The target is a DUF86 domain-containing protein from a Phycisphaerae bacterium.

Target sequence: MSPRSPLARLDDMLEAVEKILRYTAGMTSDQLQADAKTLDAVIMNFSVLGEAASAVPDGIQSRWPDIPWRVITDMRNVITHQYFKVSPEILWETIQTQAPPLAEQLRDLVRTLEGESP

Starting nanobody, numbered sequentially along the chain: QVQLVESGGGSVQAGGSLRLSCAASGVLDDIKALGWFRQAPGKQREFVAAIALRGGRTYYADSVKGRFTITRDNAKNTMYLQMDSLKPEDTAVYYCNAYSYSSFYFSYVYWGQGTQVTVSS

Here is the predicted structure of the unmutated complex.
Amino acid sequence: MSPRSPLARLDDMLEAVEKILRYTAGMTSDQLQADAKTLDAVIMNFSVLGEAASAVPDGIQSRWPDIPWRVITDMRNVITHQYFKVSPEILWETIQTQAPPLAEQLRDLVRTLEGESP
Amino acid sequence: QVQLVESGGGSVQAGGSLRLSCAASGVLDDIKALGWFRQAPGKQREFVAAIALRGGRTYYADSVKGRFTITRDNAKNTMYLQMDSLKPEDTAVYYCNAYSYSSFYFSYVYWGQGTQVTVSS
Repeated sequence: MSPRSPLARLDDMLEAVEKILRYTAGMTSDQLQADAKTLDAVIMNFSVLGEAASAVPDGIQSRWPDIPWRVITDMRNVITHQYFKVSPEILWETIQTQAPPLAEQLRDLVRTLEGESP
Repeated sequence: QVQLVESGGGSVQAGGSLRLSCAASGVLDDIKALGWFRQAPGKQREFVAAIALRGGRTYYADSVKGRFTITRDNAKNTMYLQMDSLKPEDTAVYYCNAYSYSSFYFSYVYWGQGTQVTVSS
């Protein structure tokens, strides 16, 4: 039985970030607070993002040290244990300021690794 | 404690160029990347570009790829955004920012005060 490839894990991360950005596009912080379905979907995708990040090999992580791998993984643990305490305003600010550059970092990473396939 | 000061904004006709600067000062030990966002009237802040402090990798939003270039002068703790082939859609207040590893979702992101860029048709 072969483990999933590092590319599959990275694709999972990219898809999760892209869903977060798409689900919140055009919203304000107040709108996110008022939309429990969207908020739940966003929180779930942060959990997916963190779980996938935890499975990315250290050799890949060290090549992209500007990606906050440990922080992303730890966020999954925080969300898993403290879901009801997560502030929608804090999540909204994180989405607006950190998710977009992360999506571009992951796109660069995936593109680079695809170019290295034998 | 990080302070960011933008400069270089102004007015230019479509097709023209501008170069923005962002001077960083204070305690920079935990800063891992510098970047630019912009906000047009009535719109949300939009990511423009970022540069990693280690390794110097650069990242751009699709809307500016091929037209904008982010660079950094390590000796002066200054980041630059060269903006070429400007369009009226690029009109916005441009903010530089700095990213820390301390928390992904606690938004320990530092912001400048912004500099206006106006592109007329």

All structures here are computed, and every verdict on binding comes from a prediction about the interface, not a measurement.

## Candidate 1: position 104

Phe104Gly, in CDR3, is predicted to be tolerated. The ring only grazes the target's Val71, and glycine lies loosely near Val71, Met75 and Val78, so little seems to be lost. The starting sequence remains the working design.

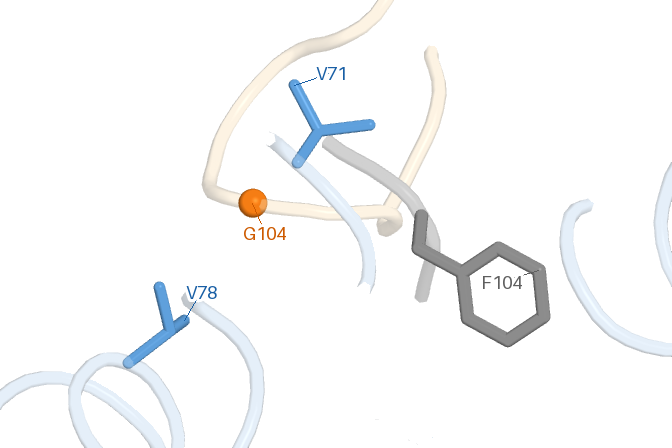
Phe104Gly by target Val71 and Val78, with the old binder laid onto the new pose (old side chain gray, new orange, target residues blue). Throughout, dashed lines are the polar contacts of just the one model drawn; a bond that most other predictions lack is treated as absent in the text.

## Candidate 2: positions 99, 104 and 105

Tyr99Gln, Phe104Ser and Tyr105Gly together are predicted to make little difference, and are not kept. Gln99 preserves the hydrogen bond to the target's Thr97 backbone but loses packing against Gln98 and Pro101. Ser104 has no steady partner. Gly105 gives up the tyrosine's hold on target Met75, Val78, Ile90 and Thr94, suggesting that this ring is dispensable.

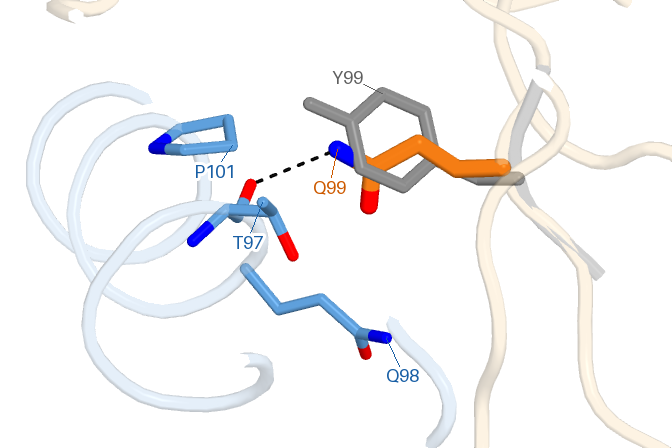
Tyr99Gln with target Thr97, Gln98 and Pro101.

## Candidate 3: positions 105 and 107

Pairing Tyr105Pro with Ser107Arg is predicted to be tolerated. Of the tyrosine's target partners, proline retains only Ile90, while residue 107 stays marginal, brushing Gln98. The working design stands.

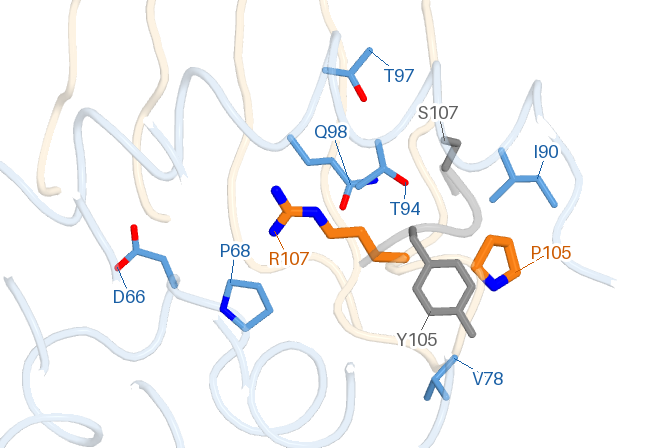
Tyr105Pro and Ser107Arg among target residues including Val78, Ile90, Thr94 and Gln98.

## Candidate 4: positions 52, 59 and 101

Ala52Lys, Tyr59His and Tyr101Phe are predicted to be severely damaging, and are dropped. The variant cannot be placed reliably. All three original residues meet the target's Asp66, and both tyrosines form hydrogen bonds in that loop. Crowding by lysine or lost bonds could be responsible.

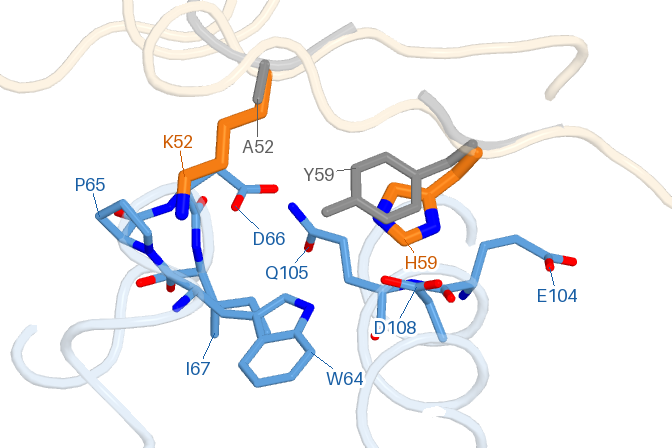
Tyr59His and Ala52Lys near target Asp66, Glu104 and Asp108, with the variant laid onto the earlier pose.

## Candidate 5: positions 32, 100 and 104

Lys32Tyr, Ser100Arg and Phe104Gly are predicted to be advantageous, and give the new working design. Tyr32 rests against the target's Pro68, where lysine had no lasting contact. Residue 100 stays unengaged, and Gly104 skims target Asp74. Since Phe104Gly alone is neutral, the ring-on-proline contact is a plausible source of the gain, though it is not isolated. In this model, binder Tyr105 moves to target Tyr83, and binder Phe106 covers Met75, Ile90 and Thr94.

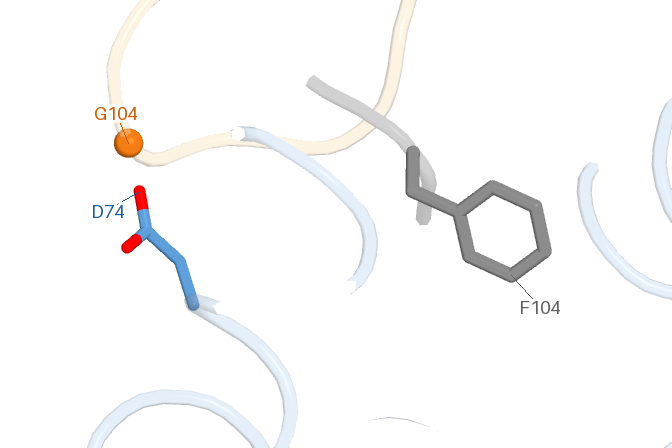
Phe104Gly beside target Asp74, with the old binder laid onto the new pose.

## Candidate 6: positions 57 and 106

Arg57Asp with Phe106Ile is predicted to be very damaging and is set aside. No dependable pose emerges. Arg57 had bonded to the target's Arg63 backbone and leaned on Trp64, and aspartate brings negative charge toward acidic Asp66 and Asp108. Isoleucine may also cover the Met75 patch less well than phenylalanine.

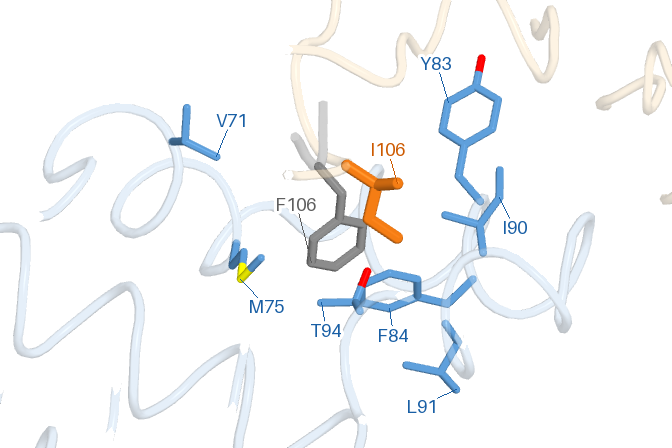
Phe106Ile amid target residues including Met75, Ile90 and Thr94.

## Candidate 7: positions 101, 105 and 107

The combination of Tyr101Pro, Tyr105Asn and Ser107Lys is predicted to be damaging, so it goes no further. Pro101 of the binder meets target Val71, abandoning the tyrosine's bond to Pro65 and packing against Pro68. Asn105 leaves target Tyr83, and Lys107 trades a backbone bond to Gln98 for contact with Ile90. Binder Tyr99 also loses its bond to Thr97. New links from binder Arg57 to Asp66 and Ser103 to Asp74 apparently cannot compensate.

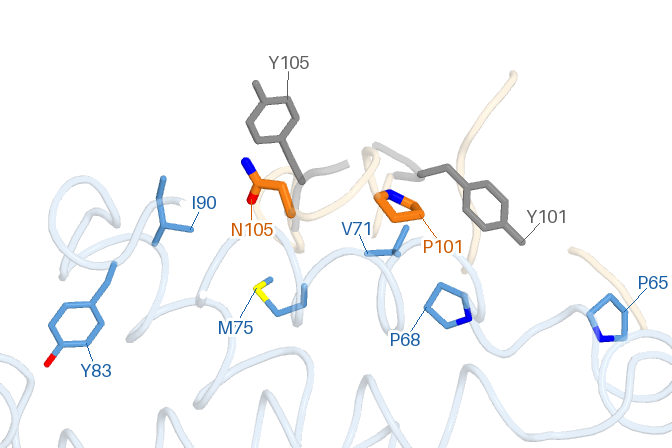
Tyr101Pro and Tyr105Asn with target residues including Pro65, Pro68, Val71 and Tyr83.

## Candidate 8: positions 53 and 105

Leu53Lys and Tyr105Gly are predicted to be advantageous and are carried forward. Neither residue at 53 holds a target contact. Gly105 relinquishes target Tyr83 and sits lightly along Val71, Asp74, Met75 and Val78, while framework Arg45 gains a salt bridge to target Glu93. Glycine may let the loop settle better, but the contacts do not show which change helps.

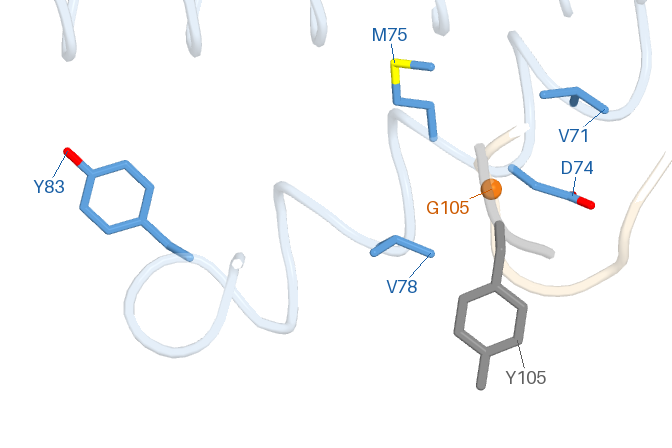
Tyr105Gly with target Val71, Asp74, Met75, Val78 and Tyr83.

## Candidate 9: positions 52, 104 and 106

Ala52Gly, Gly104Lys and Phe106Thr are predicted to be damaging, leaving the working design as it is. The pose shifts, Gly52 loosens against target Asp66, and neither Lys104 nor Thr106 finds a partner. The binder backbone at 54–56 now bonds to Asp66, while Tyr59 and Tyr99 lose their hydrogen bonds. Removing the phenylalanine from target Met75, Val78, Ile90 and Thr94 is a likely cost.

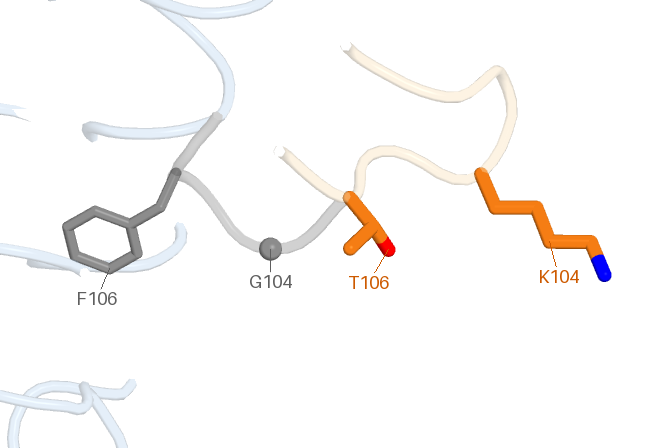
Phe106Thr and Gly104Lys, with the old binder laid onto the new pose and no target residue near enough to draw.

## Candidate 10: positions 57, 59 and 106

Heavy damage is predicted for Arg57Leu, Tyr59Asn and Phe106Trp, which are discarded. The nanobody docks differently, with Leu57 at target Val86 and Pro88, and Asn59 bonded to Gln82. Trp106 nestles broadly among target residues including Pro68, Ile72, Met75 and Leu102, but this does not appear to offset CDR2's lost polar links to Arg63, Asp66 and Asp108.

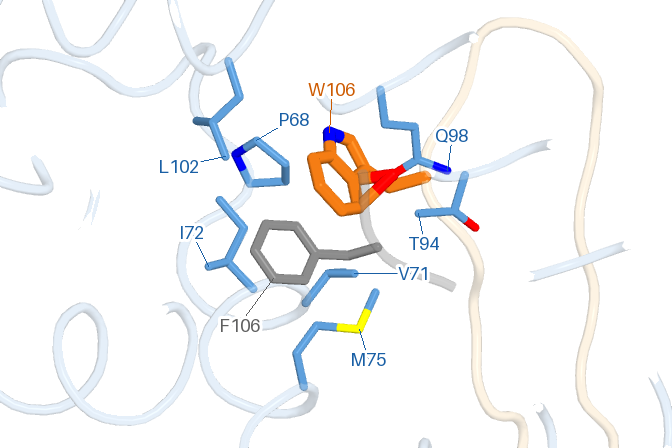
Phe106Trp with target residues including Pro68, Ile72, Met75 and Leu102, the old binder laid onto the new pose.

## Candidate 11: positions 52, 53 and 99

Ala52Gly, Lys53Val and Tyr99Gln are predicted to be tolerated, but are not adopted. Gly52 and Val53 only brush the target's Asp66. Gln99 again keeps the Thr97 bond without the ring's packing. New bonds from the binder backbone at 54–56 to Asp66 may balance the loss of Tyr59's bond, Tyr32's contact there and Arg45's salt bridge.

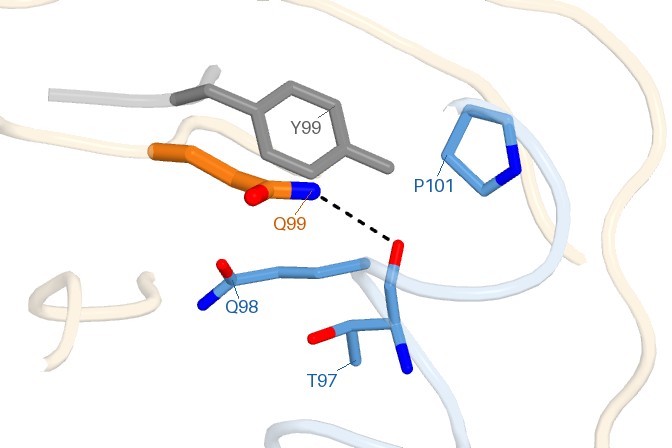
Tyr99Gln beside target Thr97, Gln98 and Pro101.

## Candidate 12: positions 32 and 106

Tyr32Arg and Phe106Lys are predicted to be strongly damaging and are rejected. The model finds no convincing placement. Charged chains replace the ring on target Asp66 and Pro68 and the ring on the Met75 patch. That largely nonpolar patch probably suits lysine poorly, although either change could contribute.

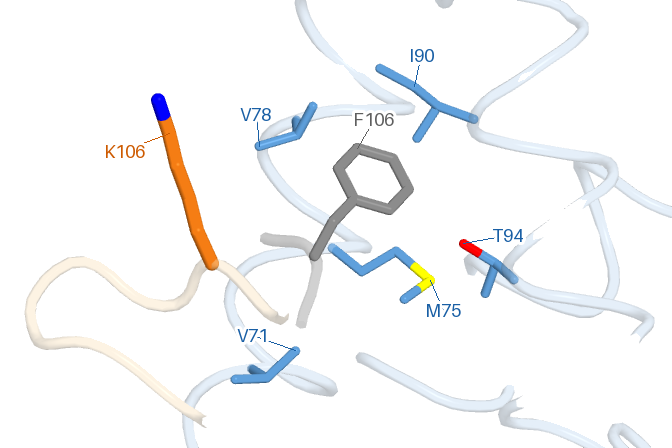
Phe106Lys near target Met75, Val78, Ile90 and Thr94, with the variant laid onto the earlier pose.

## Candidate 13: positions 102, 105 and 109

Ser102Thr, Gly105Ala and Val109Leu are predicted to be highly damaging, and none is retained. There is no trustworthy pose. The originals make only glancing target contacts: Ser102 with Val71, Gly105 along Val71 to Val78, and Val109 with Thr97 and Gln98. These do not explain the loss, though added bulk might distort CDR3.

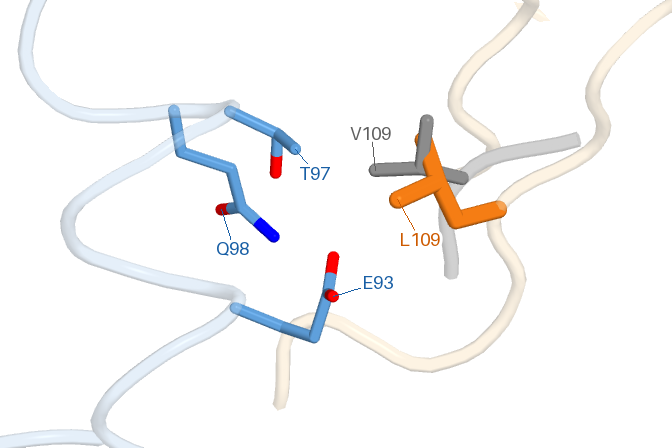
Val109Leu near target Glu93, Thr97 and Gln98, with the variant laid onto the earlier pose.

## Candidate 14: positions 102 and 107

For Ser102Leu with Ser107Leu, the prediction is severe damage, and the working design holds. Leu102 finds no partner, and Leu107 exchanges a backbone bond to target Gln98 for packing against Val71 and Gln98. Binder Tyr101 gains contact with Val71 but loses its Pro65 bond. The serines may help maintain the loop's shape.

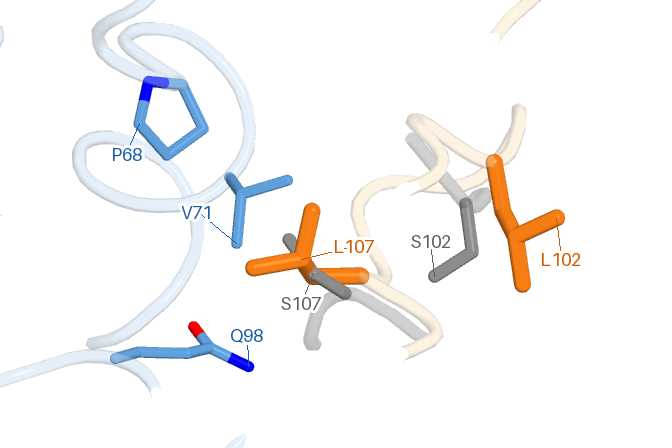
Ser107Leu and Ser102Leu with target Pro68, Val71 and Gln98.

## Candidate 15: positions 99 and 105

Tyr99Val and Gly105Ser are predicted to be very damaging and are not taken up. Valine touches target Gln98 but, unlike glutamine, cannot supply the side-chain bond to Thr97. Ser105 merely grazes Val71. Binder Arg45 and Tyr101 also lose their links to Glu93 and Pro65, seemingly outweighing new packing elsewhere.

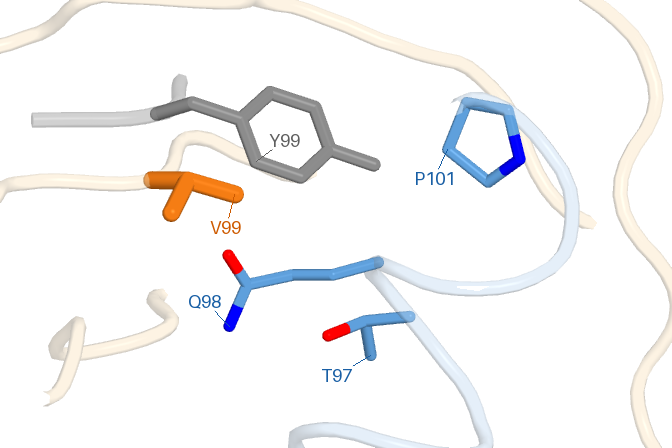
Tyr99Val with target Thr97, Gln98 and Pro101.

## Candidate 16: positions 99 and 105

Tyr99Trp with Gly105Ile is predicted to be damaging, and is passed over. Tryptophan keeps the bond to target Thr97, with its packing moving to Pro101. Ile105 presses against target Val78, and binder Arg45 loses Glu93. The retained bond may be why this pair fares better than the previous one.

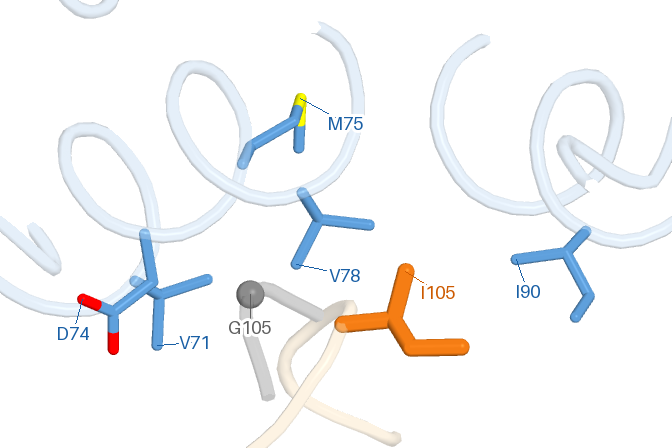
Gly105Ile with target Val71, Asp74, Met75, Val78 and Ile90.

## Candidate 17: position 33

Ala33Leu, in CDR1, is predicted to be advantageous and joins the working design. Alanine has no steady target contact, whereas leucine reaches the target's Pro101, and binder Tyr101 gains packing against Val71. Here the credit belongs to a single change, probably because the longer nonpolar chain fills space beside the proline.

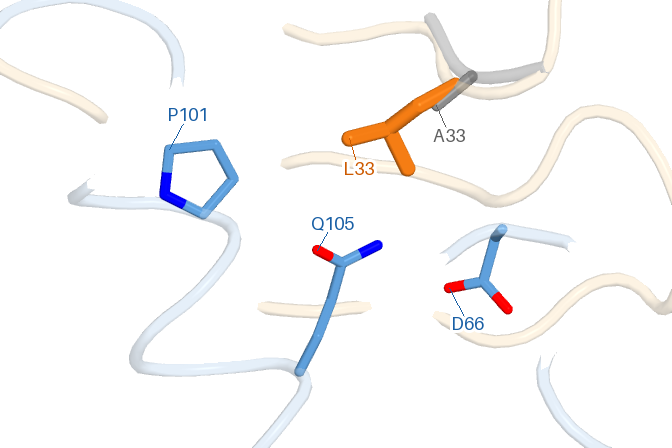
Ala33Leu with target Asp66, Pro101 and Gln105.

## The final design

Candidate 17 is the best overall, with a confidently modelled interface and predicted binding far better than the start. It carries Lys32Tyr, Ala33Leu, Leu53Lys, Ser100Arg, Phe104Gly and Tyr105Gly.

Final sequence: QVQLVESGGGSVQAGGSLRLSCAASGVLDDIYLLGWFRQAPGKQREFVAAIAKRGGRTYYADSVKGRFTITRDNAKNTMYLQMDSLKPEDTAVYYCNAYRYSSGGFSYVYWGQGTQVTVSS

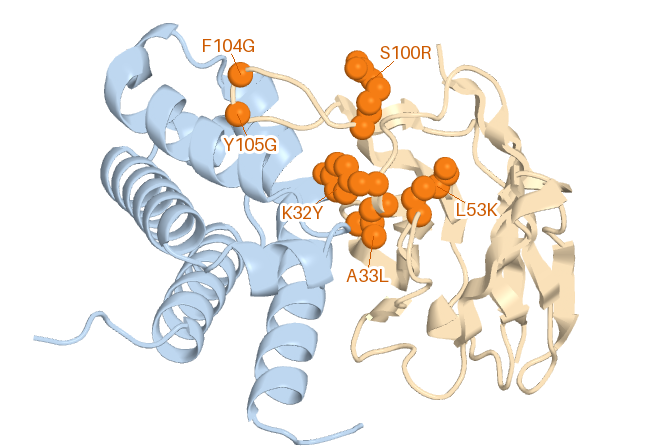
The final complex, with the target pale blue, the binder pale orange and side chains that differ from the start as orange spheres.

## What the target wants

The predictions favor nonpolar cover for the target's prolines: binder Tyr32 and Tyr101 on Pro68, and Leu33 and framework Phe47 on Pro101. They also favor Phe106 on the target's Met75, Ile90 and Thr94. Binder position 99 appears to need a hydrogen bond donor for the Thr97 backbone, with tyrosine or glutamine both serving.

Around the target's acidic Asp66, Glu104 and Asp108, the models favor a small residue at binder position 52, together with Arg57 and Tyr59. Framework Arg45 and Lys65 pair with target Glu93 and Glu104, while Phe37 and Trp111 flank Thr97.

The predictions argue against replacing binder Arg57, Tyr59, Tyr101 or Phe106, enlarging Ser102 or, in the later designs, giving Gly105 a side chain. These cautions all rest on combined changes, so the cost of each alone remains uncertain.